Side-chain swaps in a nanobody against a Robbsia andropogonis thioesterase

Target thioesterase: MDAYGHVNNSMYFVYMDQLRILWLESLGLQRPVGQGPAVVNAFMNYRRQLIYPADIICTLYAKPPGRSSMNTRFDVRRQDQPDVVVSDGGATVVWTDYALGQSVPLPDALRARLPAPLA

Starting nanobody (VHH): DVQLVESGGGLVQPGGSLRLSCAASGRTVSRYTMGWFRQAPGKEREFVVAINRRGRIYDAVSLEGRFTISRDNAKNTVYLQINSLRPEDTAVYYCASSLGDLYYPRIYIIVYVYWGQGTLVTVSS

Co-folded model of the target and the binder:
Amino acid sequence: MDAYGHVNNSMYFVYMDQLRILWLESLGLQRPVGQGPAVVNAFMNYRRQLIYPADIICTLYAKPPGRSSMNTRFDVRRQDQPDVVVSDGGATVVWTDYALGQSVPLPDALRARLPAPLA
Amino acid sequence: DVQLVESGGGLVQPGGSLRLSCAASGRTVSRYTMGWFRQAPGKEREFVVAINRRGRIYDAVSLEGRFTISRDNAKNTVYLQINSLRPEDTAVYYCASSLGDLYYPRIYIIVYVYWGQGTLVTVSS
Repeated sequence: MDAYGHVNNSMYFVYMDQLRILWLESLGLQRPVGQGPAVVNAFMNYRRQLIYPADIICTLYAKPPGRSSMNTRFDVRRQDQPDVVVSDGGATVVWTDYALGQSVPLPDALRARLPAPLA
Repeated sequence: DVQLVESGGGLVQPGGSLRLSCAASGRTVSRYTMGWFRQAPGKEREFVVAINRRGRIYDAVSLEGRFTISRDNAKNTVYLQINSLRPEDTAVYYCASSLGDLYYPRIYIIVYVYWGQGTLVTVSS
């Protein structure tokens, strides 16, 4: 919280990261030991200030994936003004073998839950 | 496994009406916040309307009340009634379901992470 009661810019990344973790956990993926998601890029655009306390809506969805990567999109709105985006962002996630530091294909179960590639 | 399947999209004339359906499985529509979003080509995903488990409706003021959400608990289905259709309403319409609520100090979050594949509505120009 800044000196004027505004939500700090870093908190929007906290919300985005939490939603991604919850979403991935909700899929119930069976993962090989030592493999999983790694965020390799994230961004946030701050359109309007948000003042504590706040009731908000957060959305998270994925774009069509690559072989080992997926791009997610995130936005934040107030519950009392749901047509106004307060902040939007995204992250690029690469499925990674952590010991080798190398990308691996997205699990089939995850790919099945993502949008199909555009024709 | 949560699945949302939208239907009822199609080509409509300006000034017409259309009713979209979202059949849910893997969760009960009366127990979660259910919503409709839309996305036009080249644009970001836009909130349209939502209904929470107690029946409170959240709507986009910029859409001027032309969009009405309802649900049929017996069919586990949510509907979007679209009236007075305009060419700018052309978009893919997505049904969404909340994961649940998150609480941070002084912050309350409704979380949307479950989405359907969408149904296309085209309003002729």

The site comprised a target strand running from A54 to Y61, a neighbouring helical face bearing Y15, L19, L22 and W23, and nearby loops. The binder's CDR3 lay along that strand, with R106, Y108, I110 and Y112 making backbone hydrogen bonds to it, while CDR2 and the framework added contacts alongside. Residues are numbered sequentially along each chain, not by an antibody scheme.

All structures and changes in binding described here were predicted, and none was measured. Each variant was made from the best design so far, the incumbent, and compared with it. A swap was carried forward only if the variant ranked better.

Y58W, in CDR2, ranked about level with the starting design, which stayed the incumbent. The tyrosine had rested against target Q79, whereas the tryptophan only grazed it. Loosening this contact had no clear cost, which suggested that it contributed little.

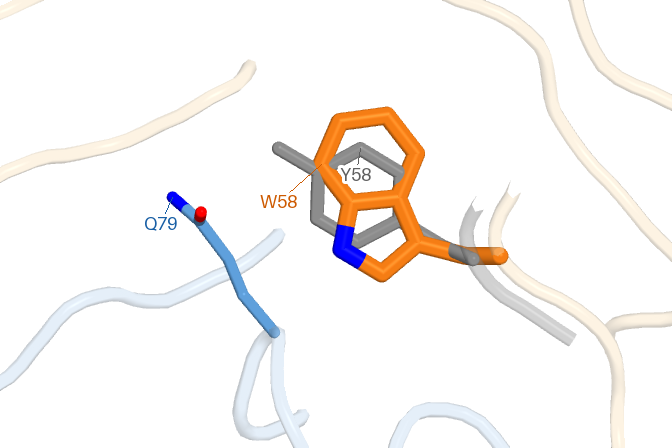
Y58W is shown beside target Q79, with the old side chain in gray, the new one in orange and the target in blue. The close-ups each come from a single predicted structure, whose polar contacts are dashed; the description keeps to bonds found in a majority of the models.

V111L, in CDR3, scored far below the starting design. The valine had packed against L19 on the target helix, but the leucine variant could not be placed reliably, so its contacts were unknown. One possibility was that a longer side chain did not fit where the paired strands met the helix.

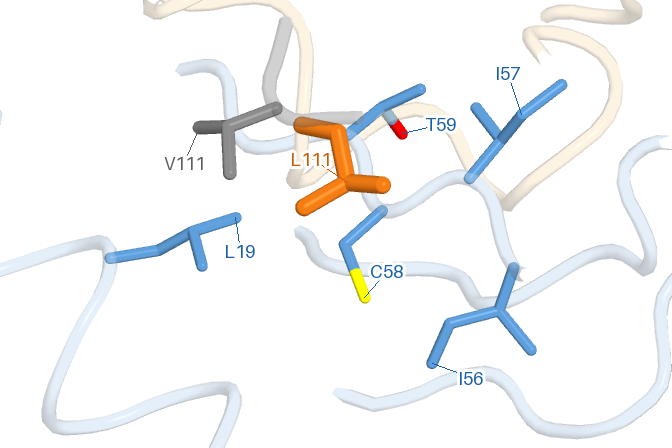
V111L is shown with the variant laid onto the earlier design's pose, near target L19 and I56 to T59.

V113W, two residues further along CDR3, ranked far worse. The valine had sat against target W23 and L60, a hydrophobic patch shared by helix and strand. With tryptophan, the prediction gave no trustworthy arrangement of the complex, plausibly because the indole was too bulky for that space.

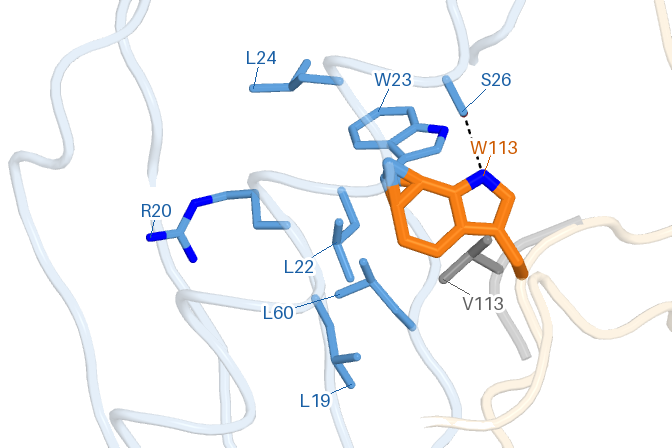
V113W is shown among target residues including L19, L22, W23 and L60.

L102Y, earlier in CDR3, scored above the starting design and became the incumbent. The leucine had touched only target L22, while the tyrosine reached both L19 and L22, and its flat ring probably covered more of this nonpolar helical face. Elsewhere, binder V111 gained a contact with target C58, binder I110 lost one with target Q79, and binder E44 no longer lay near the like charge of target D88.

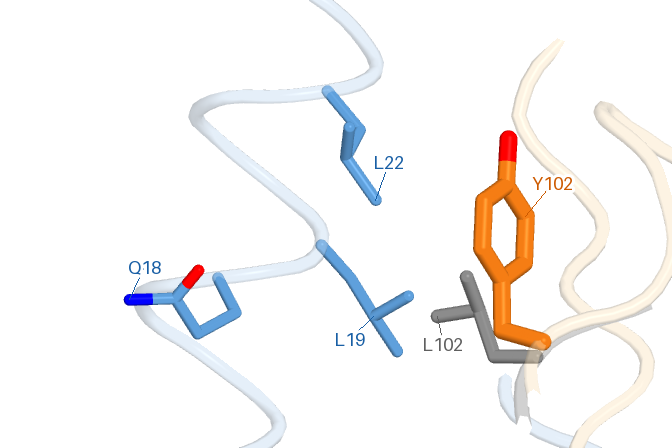
L102Y is shown with target Q18, L19 and L22.

V113L ranked far worse than the new incumbent. Leucine met the same target residues as valine, W23 and L60, but the surrounding shifts seen with L102Y were reversed, including the contact between binder V111 and target C58. The longer side chain may have nudged CDR3 out of its close fit.

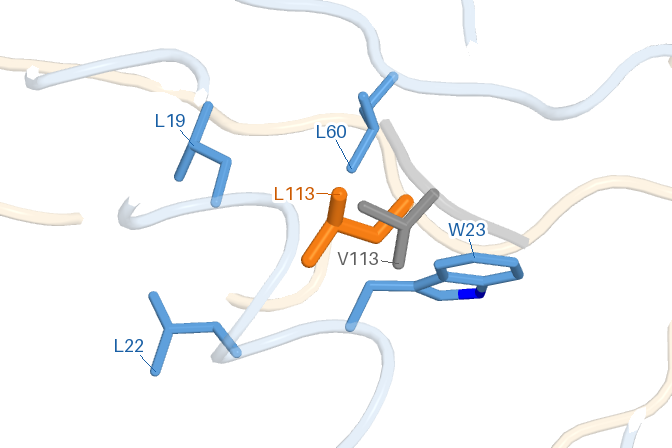
V113L is shown with target L19, L22, W23 and L60.

With V113I, the design scored far below the incumbent. Isoleucine kept the contacts with target W23 and L60, and the only other change was that binder E44 again approached target D88. The contacts did not explain so large a drop. Since isoleucine retains valine's branching and adds just one carbon, a tight size limit was the simplest reading of the three swaps here.

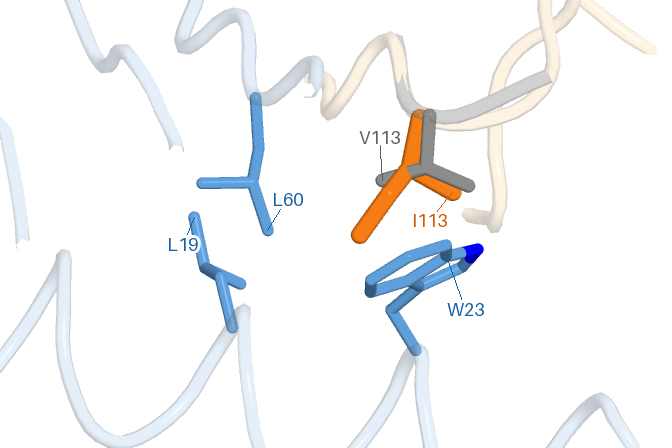
V113I is shown beside target L19, W23 and L60.

Y108I, in the strand-pairing stretch of CDR3, ranked far worse. The backbone hydrogen bonds to target A54 and I56 survived, as did packing against D55, but isoleucine did not reach target Q79 as tyrosine had. Binder I107 and V111 also lost contact with target A54 and C58, respectively. A short, wholly nonpolar side chain seemed a poor match for this polar patch.

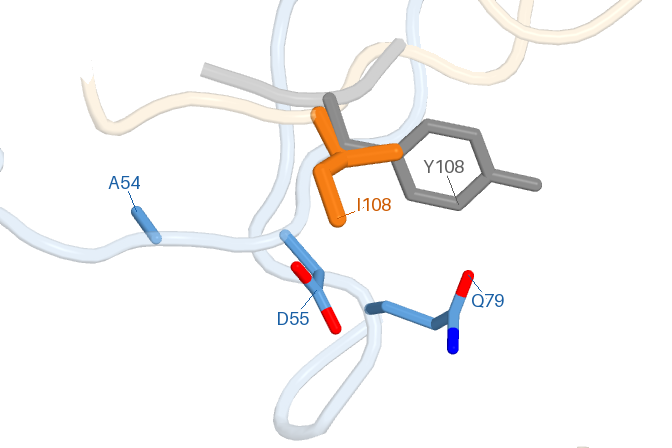
Y108I is shown with target A54, D55 and Q79.

Y108R ranked better, making L102Y+Y108R the incumbent. Arginine kept the same backbone bonds and the packing against target D55, and binder Y104 gained a contact with target Q18. Like isoleucine, arginine gave up the packing against target Q79, so that loss alone could not account for the previous result. A long, positively charged side chain probably suited the acidic D55, although no salt bridge was seen in this variant.

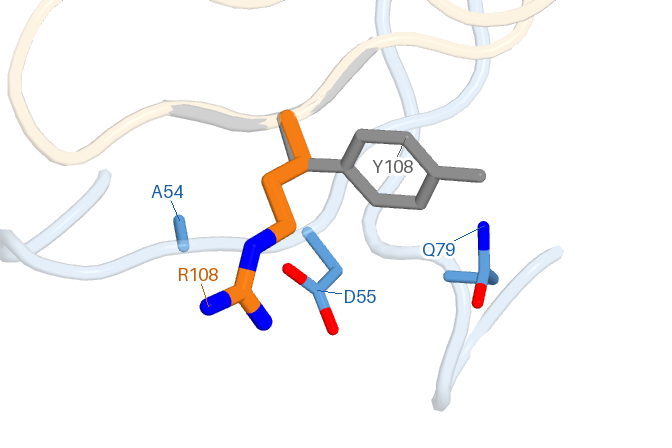
Y108R is shown next to target A54, D55 and Q79.

At the adjacent CDR3 position, I107T scored below the incumbent. The isoleucine had nestled among target Y15, Y52, A54 and I56. Threonine held all of these but Y52, and binder I109 lost a contact with target L19. The smaller, more polar side chain presumably filled this hydrophobic pocket less well.

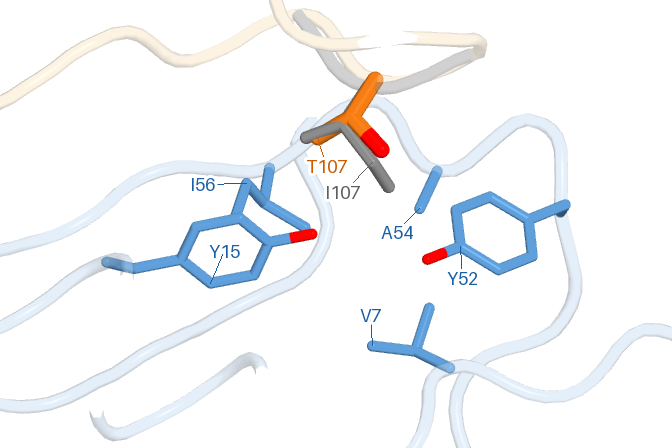
I107T is shown among target V7, Y15, Y52, A54 and I56.

Y102W ranked worse than the incumbent. Tryptophan retained the tyrosine's contacts with target L19 and L22 and added Q18. Nearby, target L19 traded its contact with binder I109 for one with binder V113, and binder V111 came away from target C58. The larger ring appeared to gain its extra reach at the expense of its neighbours' packing.

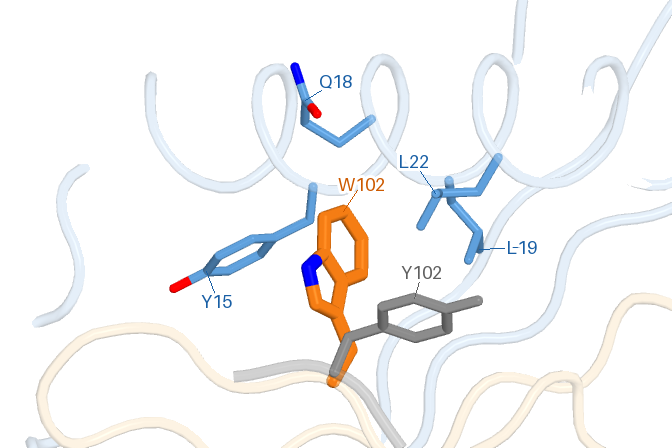
Y102W is shown with target Y15, Q18, L19 and L22.

Y112L, in CDR3, scored about the same as the incumbent and was not kept. Leucine reproduced the tyrosine's packing against target I57 and T59 and its backbone bonds to C58 and L60. Binder Y102 and I109 lost touch with target L19, and binder V111 with target C58, at no evident cost. The aromatic ring and hydroxyl thus seemed dispensable here.

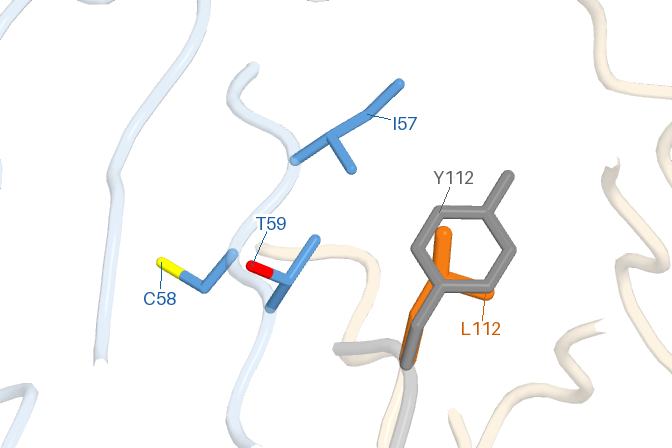
Y112L is shown beside target I57, C58 and T59.

Y104N, also in CDR3, ranked far worse. In the incumbent the tyrosine lay against Y15 and Q18 of the target helix, whereas asparagine made no consistent contact with the target. Binder Y102, R106 and I109 lost packing as well, and a new hydrogen bond between binder R108 and target Q79 did not make up the difference. The small amide was probably unable to replace the ring's broad surface.

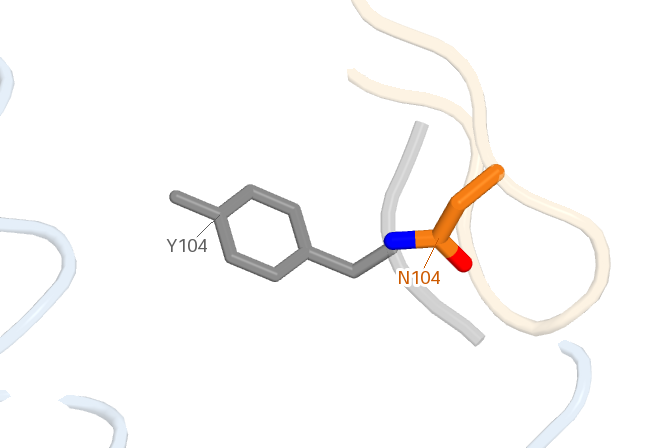
Y104N is shown with the old binder laid onto the new pose and no target residue close enough to draw.

R108G scored far below the incumbent. Glycine preserved the backbone bonds to target A54 and I56 but had no side chain to set against D55, and binder Y102 and I109 both parted from target L19. Backbone pairing alone was apparently not enough, and glycine's flexibility may also have loosened the strand.

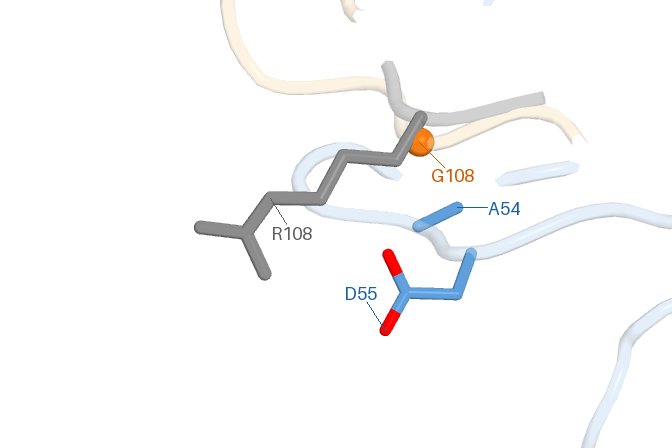
R108G is shown with target A54 and D55.

The I107A variant ranked far worse. Alanine only brushed target Y15, Y52 and A54 and no longer reached I56, all of which isoleucine had packed against. Binder R108 also lost its packing with target D55, and binder Y102 and I109 theirs with target L19. Together with the milder drop for threonine, this suggested that the penalty grew as the pocket emptied.

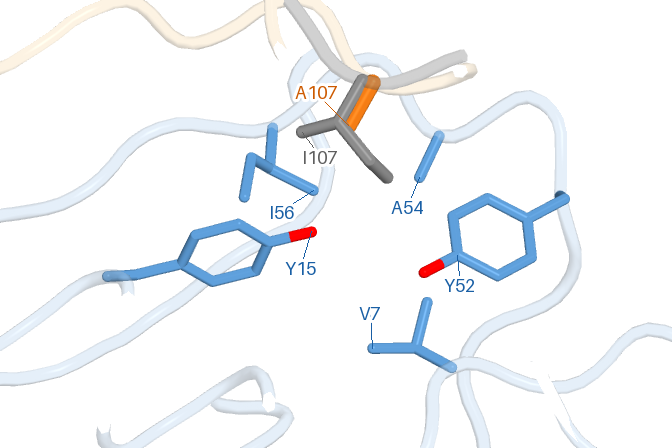
I107A is shown among target V7, Y15, Y52, A54 and I56.

Y104L scored below the incumbent. Leucine stayed on target Y15 but lacked the tyrosine's contact with Q18, and binder I109 lost its own contact with target Y15. The drop was smaller than with asparagine, consistent with a nonpolar side chain supplying part of what the aromatic ring had provided.

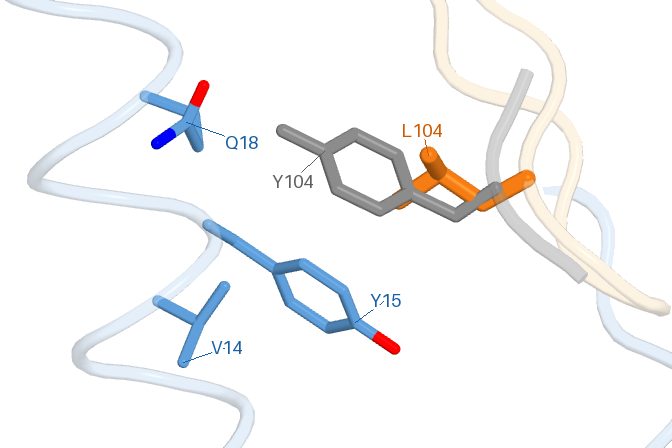
Y104L is shown near target V14, Y15 and Q18.

V111P ranked better and was carried forward. Proline kept the valine's contact with target L19 but not that with C58. Binder Y104 and I110 picked up target V14 and D55, respectively, while binder V113 shifted from target L60 to L19 and binder I109 left L19. These exchanges offered no clear explanation. Proline is compact, unlike the leucine tried here, and its ring may have held CDR3 in a shape suited to strand pairing.

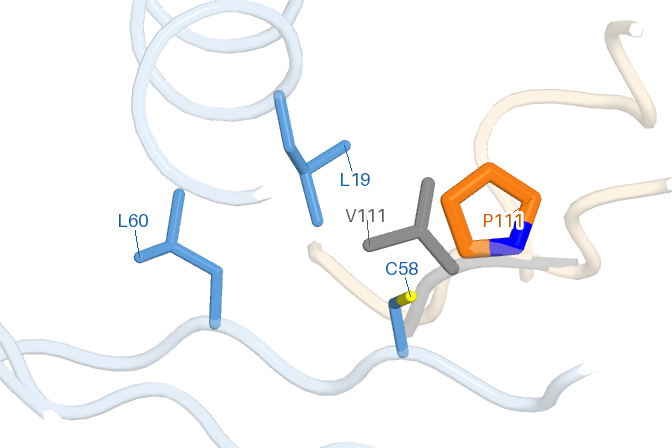
V111P is shown with target L19, C58 and L60.

The best design overall was L102Y+Y108R+V111P: DVQLVESGGGLVQPGGSLRLSCAASGRTVSRYTMGWFRQAPGKEREFVVAINRRGRIYDAVSLEGRFTISRDNAKNTVYLQINSLRPEDTAVYYCASSLGDYYYPRIRIIPYVYWGQGTLVTVSS

It ranked far better than the starting nanobody, and its interface was predicted with confidence. In this model, binder R108 formed a salt bridge with target D55 and a hydrogen bond to target Q79. In the binder's framework, F37, R45 and W115 covered target T59 and Y61, while binder D1 and E44 formed salt bridges with target R113 and R47, respectively.

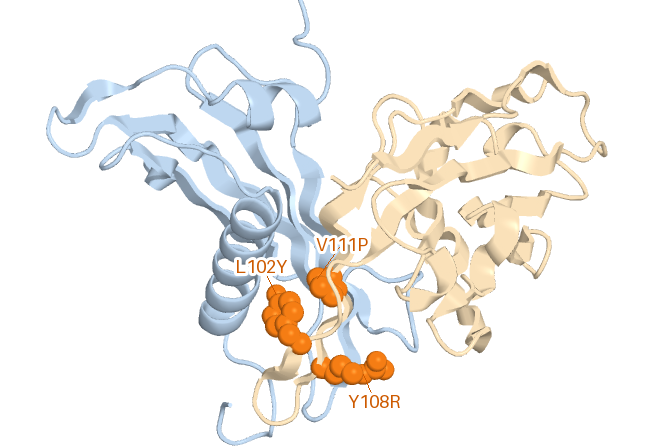
The whole final complex is shown with the target in pale blue, the binder in pale orange and the side chains that differ from the start as orange spheres.

Taken together, the predictions favored a CDR3 that paired its backbone with target A54 to L60 and set closely sized side chains against the adjoining helix. On the binder, they favored tyrosine at 102 and 104 for the helical face, isoleucine at 107 for the hydrophobic pocket, and arginine at 108 beside target D55. They also favored compact residues near target L19 and W23, namely proline at 111 and valine at 113. Binder positions 58 and 112 each tolerated the one swap tried, and the framework contacts went untested. Predicted binding suffered from extra bulk at 111 or 113, tryptophan at 102, loss of the aromatic ring at 104, a smaller side chain at 107, and isoleucine or glycine at 108.